The target is a DUF35 domain-containing protein from Sphingosinicella, possibly a single domain of the full protein.

Target sequence: MTIHLQTCTACGAHQYPERDLCRTCLSDALVRTENDGRGRLIAATTLHRSLEPDTALPLRIGTVALDADVRVIAFLGDGVQPGDRVALKAAADAEQNQVFTAEKDPADA

Starting nanobody (VHH), numbered sequentially along the chain: QVQLQESGGGLVQAGGSLRLSCAASGSTSSIDRSGWYRQAPGKEREFVAGISRDGETYYADSVKGRFTISRDNDTVYLQMNSLKPEDTAVYYCAALVYLGGYYYDLEPYWGQGTQVTVSS

The predicted pose of the binder on its target:
Amino acid sequence: MTIHLQTCTACGAHQYPERDLCRTCLSDALVRTENDGRGRLIAATTLHRSLEPDTALPLRIGTVALDADVRVIAFLGDGVQPGDRVALKAAADAEQNQVFTAEKDPADA
Amino acid sequence: QVQLQESGGGLVQAGGSLRLSCAASGSTSSIDRSGWYRQAPGKEREFVAGISRDGETYYADSVKGRFTISRDNDTVYLQMNSLKPEDTAVYYCAALVYLGGYYYDLEPYWGQGTQVTVSS
């Protein structure tokens, strides 16, 4: 399962979400690249409200520090706790943006 | 908001030097990165040099060893040595400004540009 990030071909940095300029070196040499989505959950919080009528509440979301040195927000699978190694999967929302879900990485279980 | 004003452009013979300045005003504490782009007639705007808040510098391959970017408070400089006719362009100051949000988004701001012309 892969996700997509931007990679700057001038300095090698990765970034998310997609932007016009590299946030590291200011170059515009950015390309979309596949990423394995592996990282560590560093913070979690709980949402107690949702605008989606069929969404189970409370929802858990968190900040994942990807191995590519990029931080993203993801919904959390059951039992995922800060400090865990996680793997992201991506789905598209109605606007075709990536929506991440973090599951405990089975390779490190 | 952030406003950027370039100065120091002009006409110079090949092999010569120029120093560009970019003065920032407004919410300058929100500037995370600053740098220079250039655009020659009929070409796409291209990256020249960048400098981070921590002082790390970045250069396009075409200018490495000839150009030096530096910063003093709210003013960014581009020292251009060993100038070549192909360096002829309008030079734009750029800044990435922190606007907040959960991904800590950076928004680009641009100056009006200063002309640099290098004659043979």

All structures and binding effects described here are computed, and none has been measured.

## Mutant 1: L96A/D105S

L96A/D105S shortens two CDR3 side chains of the starting nanobody, our first reference. L96 rests against the target's L21 and L26, and D105 forms a salt bridge with its R19.

The result is a large predicted loss, with no reliable bound structure. Giving up a hydrophobic contact and a charge pair together, with nothing to replace them, probably leaves too little grip on this target loop.

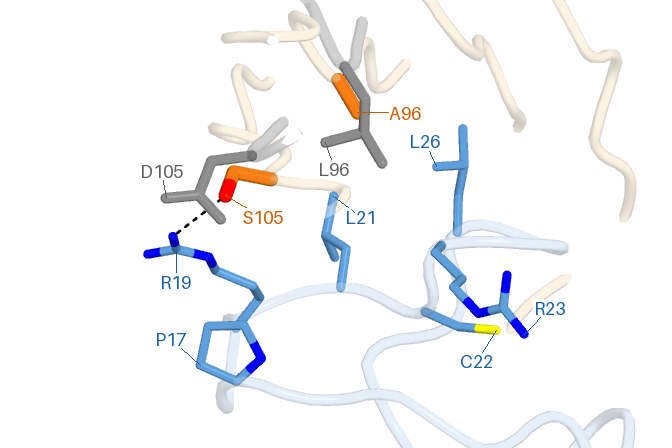
L96A/D105S near target R19, L21 and L26, with old side chains in gray, new ones in orange and target residues in blue. Throughout, dashed lines are the polar contacts of just the one model drawn; a bond that most other predictions lack is treated as absent in the text.

## Mutant 2: D32P/Y103R

In CDR1, D32 only grazes the target's R23. Y103, in CDR3, lies against target Y16, P17 and V72 and hydrogen-bonds to the backbone of I73.

D32P/Y103R is predicted to be very damaging, and its placement on the target is uncertain. Arginine may be a poor substitute for a ring on this largely nonpolar patch, and proline could also distort CDR1.

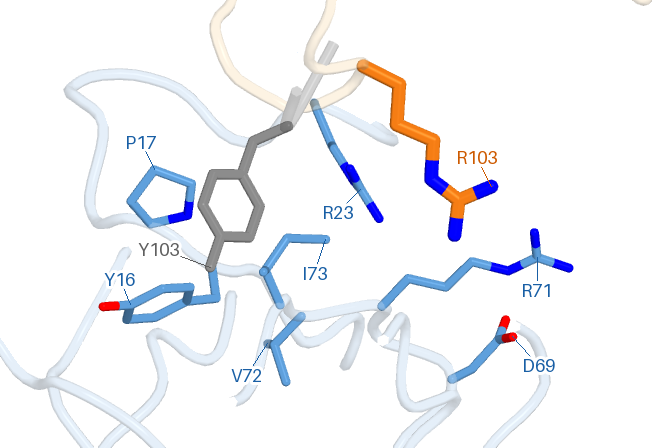
Y103R laid onto the reference pose, near target Y16, P17, V72 and I73.

## Mutant 3: D32N/S34N

D32N/S34N puts asparagine at two CDR1 positions on the fringe of the interface, where D32 brushes the target's R23 and S34 its L26.

The pair is predicted to be very harmful, leaving no trustworthy pose. Such faint contacts do not explain the drop, though these residues may help shape the loop around the nanobody's R33.

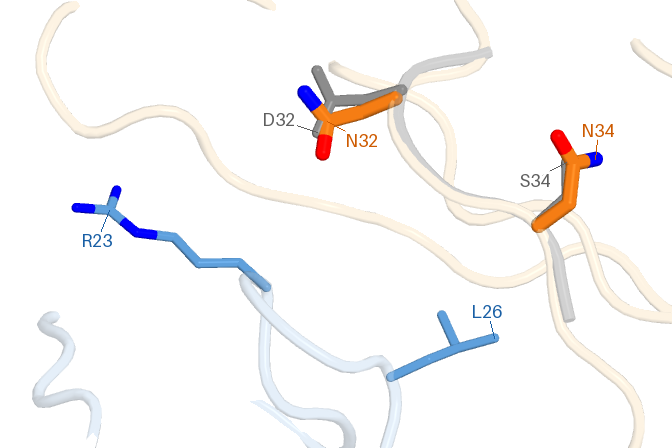
D32N/S34N laid onto the reference pose, beside target R23 and L26.

## Mutant 4: R33P/L96K

R33, in CDR1, hydrogen-bonds to the backbone of target R23 and T24 and leans on T24. The nanobody's L96 covers target L21 and L26.

R33P/L96K brings a large predicted loss and no clear binding arrangement. Proline cannot donate arginine's hydrogen bonds, and lysine brings a charge to a pair of leucines. Either could be responsible.

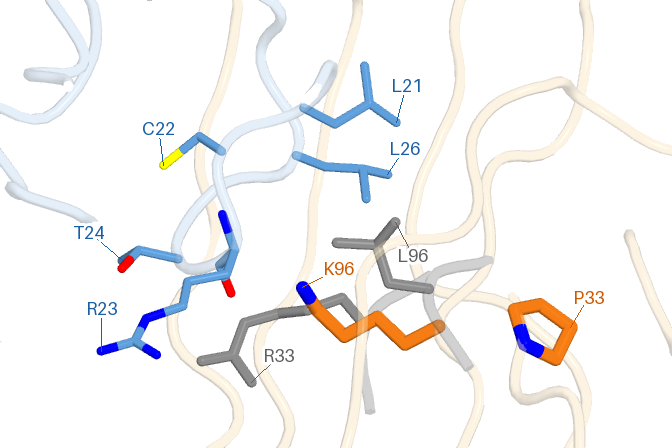
R33P/L96K laid onto the reference pose, near target L21, R23, T24 and L26.

## Mutant 5: S34T/G35P

S34T/G35P alters neighboring CDR1 residues, both in only faint contact with the target's L26.

The changes are predicted to be severely damaging, and the complex cannot be modelled reliably. With so little contact to lose, the cause may lie within the nanobody, where proline would restrict the backbone and remove an amide hydrogen.

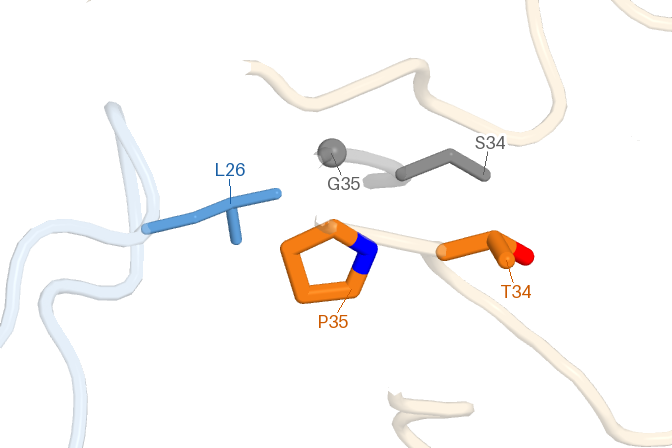
S34T/G35P next to target L26.

## Mutant 6: Y102A/Y103R

Y102A/Y103R replaces adjacent CDR3 tyrosines. Y102 touches the target's I73, while Y103 spans its Y16, P17 and V72 and bonds to the I73 backbone.

Here the predicted loss is large, and no convincing pose emerges. Removing both rings probably strips CDR3 of its hold on the target strand containing V72 and I73.

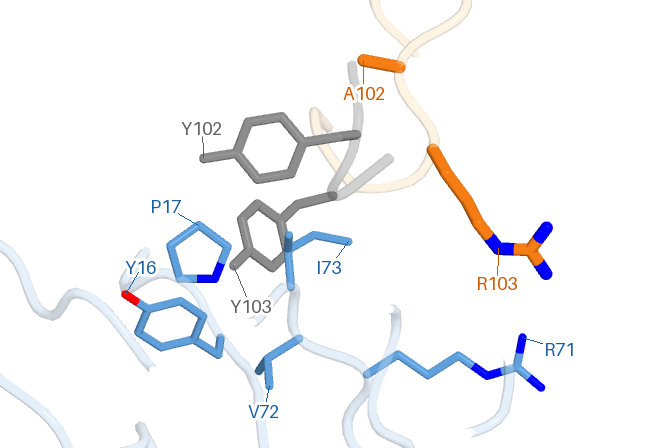
Y102A/Y103R laid onto the reference pose, near target Y16, P17, V72 and I73.

## Mutant 7: R33K/S34G/Y103Q

R33K/S34G/Y103Q involves both CDR1 and CDR3. R33 bonds to the backbone of target R23 and T24, S34 skims target L26, and Y103 sits on the patch around target V72.

The combination is predicted to be harmful. K33 keeps the bond to R23 and touches R23, T24 and L26, but loses the bond to T24. G34 still skims L26, and Q103 makes no lasting contact. The nanobody's P108 picks up target L21, while its L96 leaves L21 and its L106 leaves target R23. Lysine's narrower hydrogen-bonding reach and the missing ring are both plausible causes.

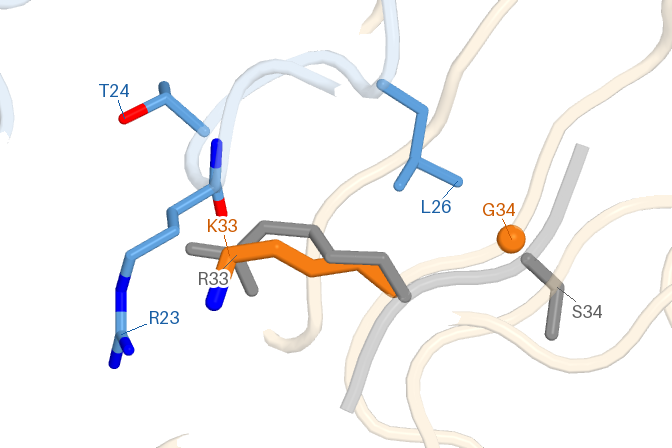
R33K/S34G beside target R23, T24 and L26.

## Mutant 8: Y103F/P108A

Y103F/P108A removes the hydroxyl from Y103, the residue bonded to the target's I73 backbone, and trims P108, a CDR3 residue that grazes target L21.

This mutant shows a predicted loss. F103 touches I73, but the hydrogen bond and the contacts with target Y16, P17 and V72 are gone. A108 still grazes L21, and new contacts from R33 to target L26 and from L96 to target R23 do not compensate. The hydroxyl may hold the ring in place, although P108A could contribute by loosening the loop.

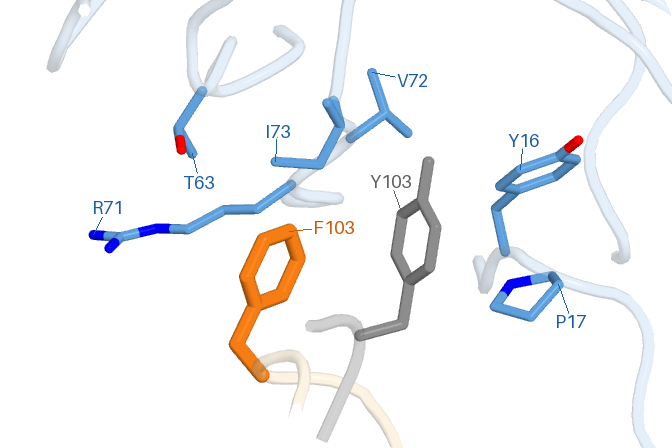
Y103F among target Y16, P17, V72 and I73.

## Mutant 9: Y58L/Y102Q/Y103D

Y58L/Y102Q/Y103D replaces three tyrosines. Y58, in CDR2, lies against the target's T24 and C25, while Y102 and Y103 hold the region around its V72 and I73.

Together the changes are predicted to be highly damaging, with no dependable placement on the target. The likely problem is the loss of broad aromatic surfaces at two separate parts of the interface.

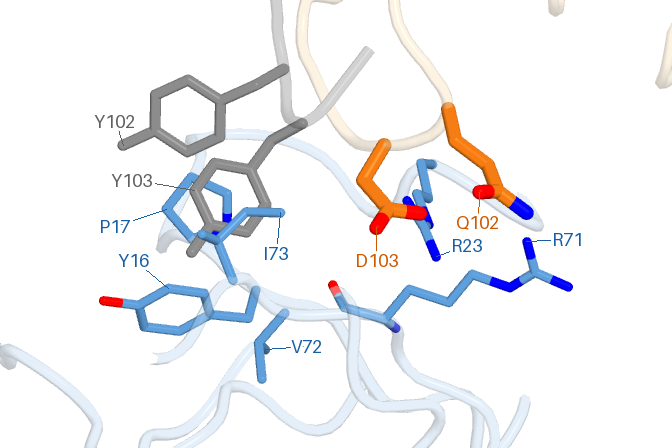
Y102Q/Y103D laid onto the reference pose, near target Y16, P17, V72 and I73.

## Mutant 10: Y58F/Y102D/Y103M

Y58F/Y102D/Y103M varies the same tyrosines: Y58 beside target T24 and C25, and the CDR3 pair at target V72 and I73.

The outcome is a predicted loss. F58 preserves both of its contacts, which suggests the ring is enough to make them. D102 has no stable partner, and M103 touches only target R71, so the weakened CDR3 is the more likely cause.

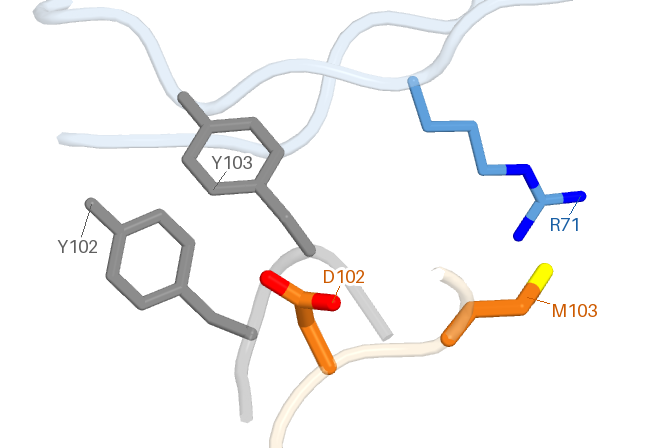
Y102D/Y103M near target R71, with the reference nanobody laid onto the new pose.

## Mutant 11: G35L/D105Y/L106D

G35 lightly touches the target's L26. In CDR3, D105 pairs with target R19 and L106 rests along target R23.

G35L/D105Y/L106D is predicted to be very harmful, and the bound structure is left unresolved. Leucine may not fit where glycine stood, and both CDR3 interactions are disturbed at once, so the cause cannot be narrowed down.

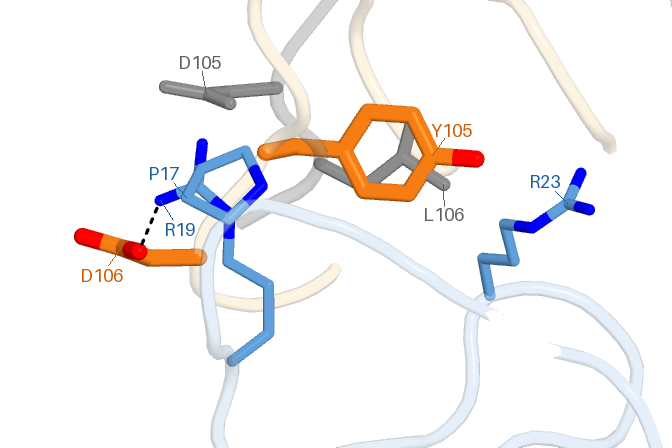
D105Y/L106D near target P17, R19 and R23.

## Mutant 12: D32E/G35A

D32E/G35A adds one carbon to each of two CDR1 residues. D32 has only marginal contact with target R23, as does G35 with target L26.

Small as they are, the changes give a large predicted loss and no credible pose. The contacts offer no explanation. Every mutant altering D32 or G35 has fared this way, hinting at structural roles, but neither position has been changed alone.

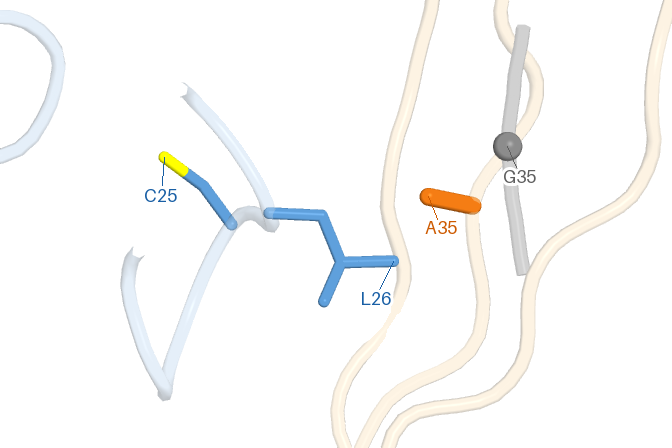
G35A beside target C25 and L26.

## Mutant 13: A94V/Y98E/P108F

A94V/Y98E/P108F changes three CDR3 residues with little part in the interface. A94 brushes the target's L26, Y98 has no consistent contact, and P108 brushes the target's L21.

The trio is predicted to be advantageous and becomes the reference. E98 forms a salt bridge with target R23, F108 covers target L21 and L26, and V94 lightly touches both leucines. The nanobody's R33 also reaches L26, its L96 shifts from L21 to R23, and its D105 loses the salt bridge to target R19.

An acid facing an arginine and a ring over two leucines are both good chemical matches. They probably outweigh the lost salt bridge, though their shares cannot be separated.

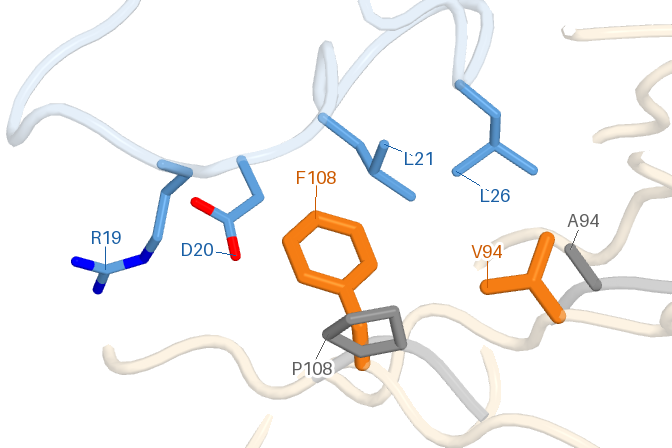
A94V/P108F near target R19, L21 and L26.

## Mutant 14: V97A/Y104F

V97A/Y104F is made on the new reference. In CDR3, V97 has no regular contact with the target, and Y104 only skims its R23.

This is a predicted gain, and the mutant takes over as the reference. A97 remains out of contact, but F104 now nestles against target T63, R71, V72 and I73. Beside it, Y103 lies along target R23 and R71, bonding to R23 through its own backbone and also to the backbone of R71.

Without a hydroxyl to satisfy, the ring at 104 may settle more easily onto this mostly nonpolar strand surface. V97A could also help the loop rearrange.

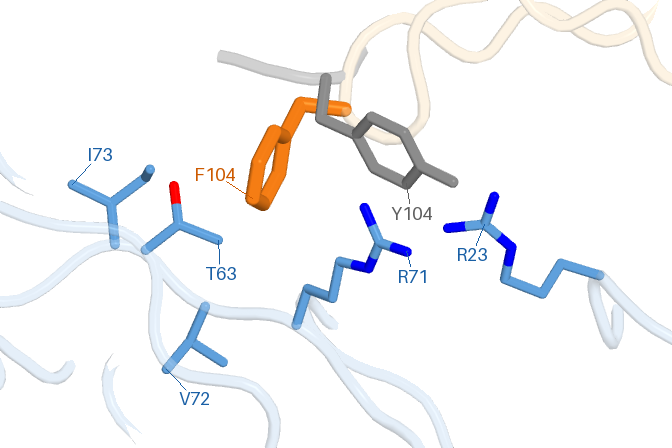
Y104F among target R23, T63, R71, V72 and I73.

## Mutant 15: Y58K/L96R/Y103D

Y58K/L96R/Y103D introduces three charges. In the reference, Y58 sits by target T24 and C25, L96 touches target R23, and Y103 contacts and hydrogen-bonds to target R23 and R71.

The mutant is predicted to be severely damaging, with no well-defined complex. Arginine at 96 could repel the target's R23, and two rings disappear. Aspartate might seem suited to the arginines around 103, but probably cannot replace tyrosine's broad contact with them.

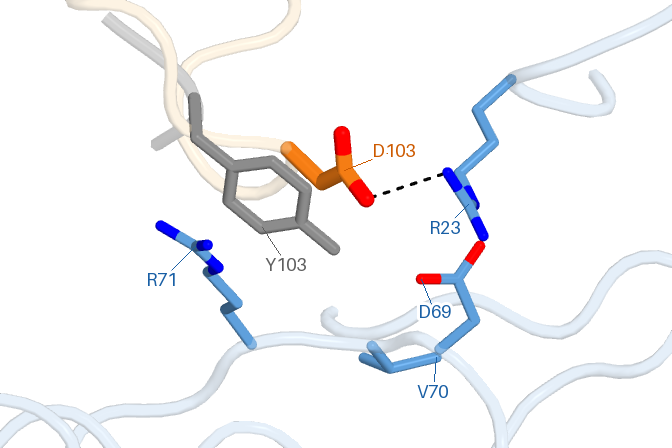
Y103D near target R23, D69 and R71.

## Mutant 16: L96A/Y102N

L96A/Y102N shrinks two CDR3 side chains. L96 touches the target's R23, while Y102 no longer has a steady contact in this reference.

The pair is predicted to be helpful and is kept. A96 just brushes target L26, N102 stays clear of the target, and the backbone of the nanobody's L106 gains a hydrogen bond to target R19. The smaller side chains may let CDR3 settle closer.

L96A was also part of the large predicted loss in mutant 1. It has a different partner here, and F108 now covers the target leucines, which may make L96 dispensable.

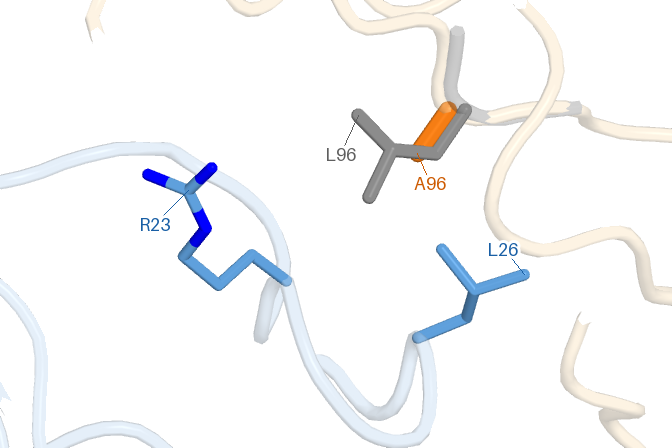
L96A beside target R23 and L26.

## The resulting design

The best design is mutant 16, which carries A94V/L96A/V97A/Y98E/Y102N/Y104F/P108F, all in CDR3. It shows a large predicted gain over the start, and its interface is modelled with confidence.

Final sequence: QVQLQESGGGLVQAGGSLRLSCAASGSTSSIDRSGWYRQAPGKEREFVAGISRDGETYYADSVKGRFTISRDNDTVYLQMNSLKPEDTAVYYCVAAAELGGNYFDLEFYWGQGTQVTVSS

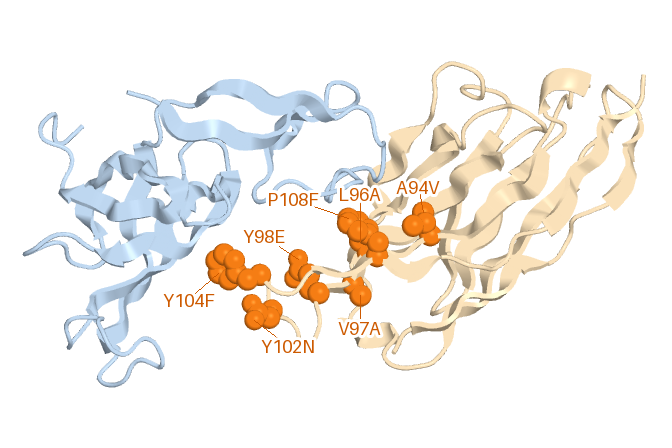
The final complex, with the target in pale blue, the nanobody in pale orange and the changed side chains as orange spheres.

## What this target wants

The predictions favor a binder that surrounds the target loop from R19 to D28, chiefly with aromatic side chains. The nanobody's F108 and framework residues Y37, F47 and W110 together cover target L21 and L26, while Y58 lies against target C11, T24 and C25. Hydrogen bonds to the loop's backbone come from R33, at T24, and from Y37, at L26 and D28.

Around the target's R23, the favored arrangement is an acid at binder position 98, with Y103 and L106 alongside and the L106 backbone bonded to target R19. The target strand surface at T63 and R71 to I73 suits rings: phenylalanine at 104, and tyrosine at 103 for both packing and hydrogen bonding.

The predictions argue against replacing Y103 or R33, putting a positive charge at 96, or disturbing D32, S34 and G35, although each of these was tried only alongside other changes. The most promising places to change are CDR3 positions that make little contact but lie within reach of a matching target surface.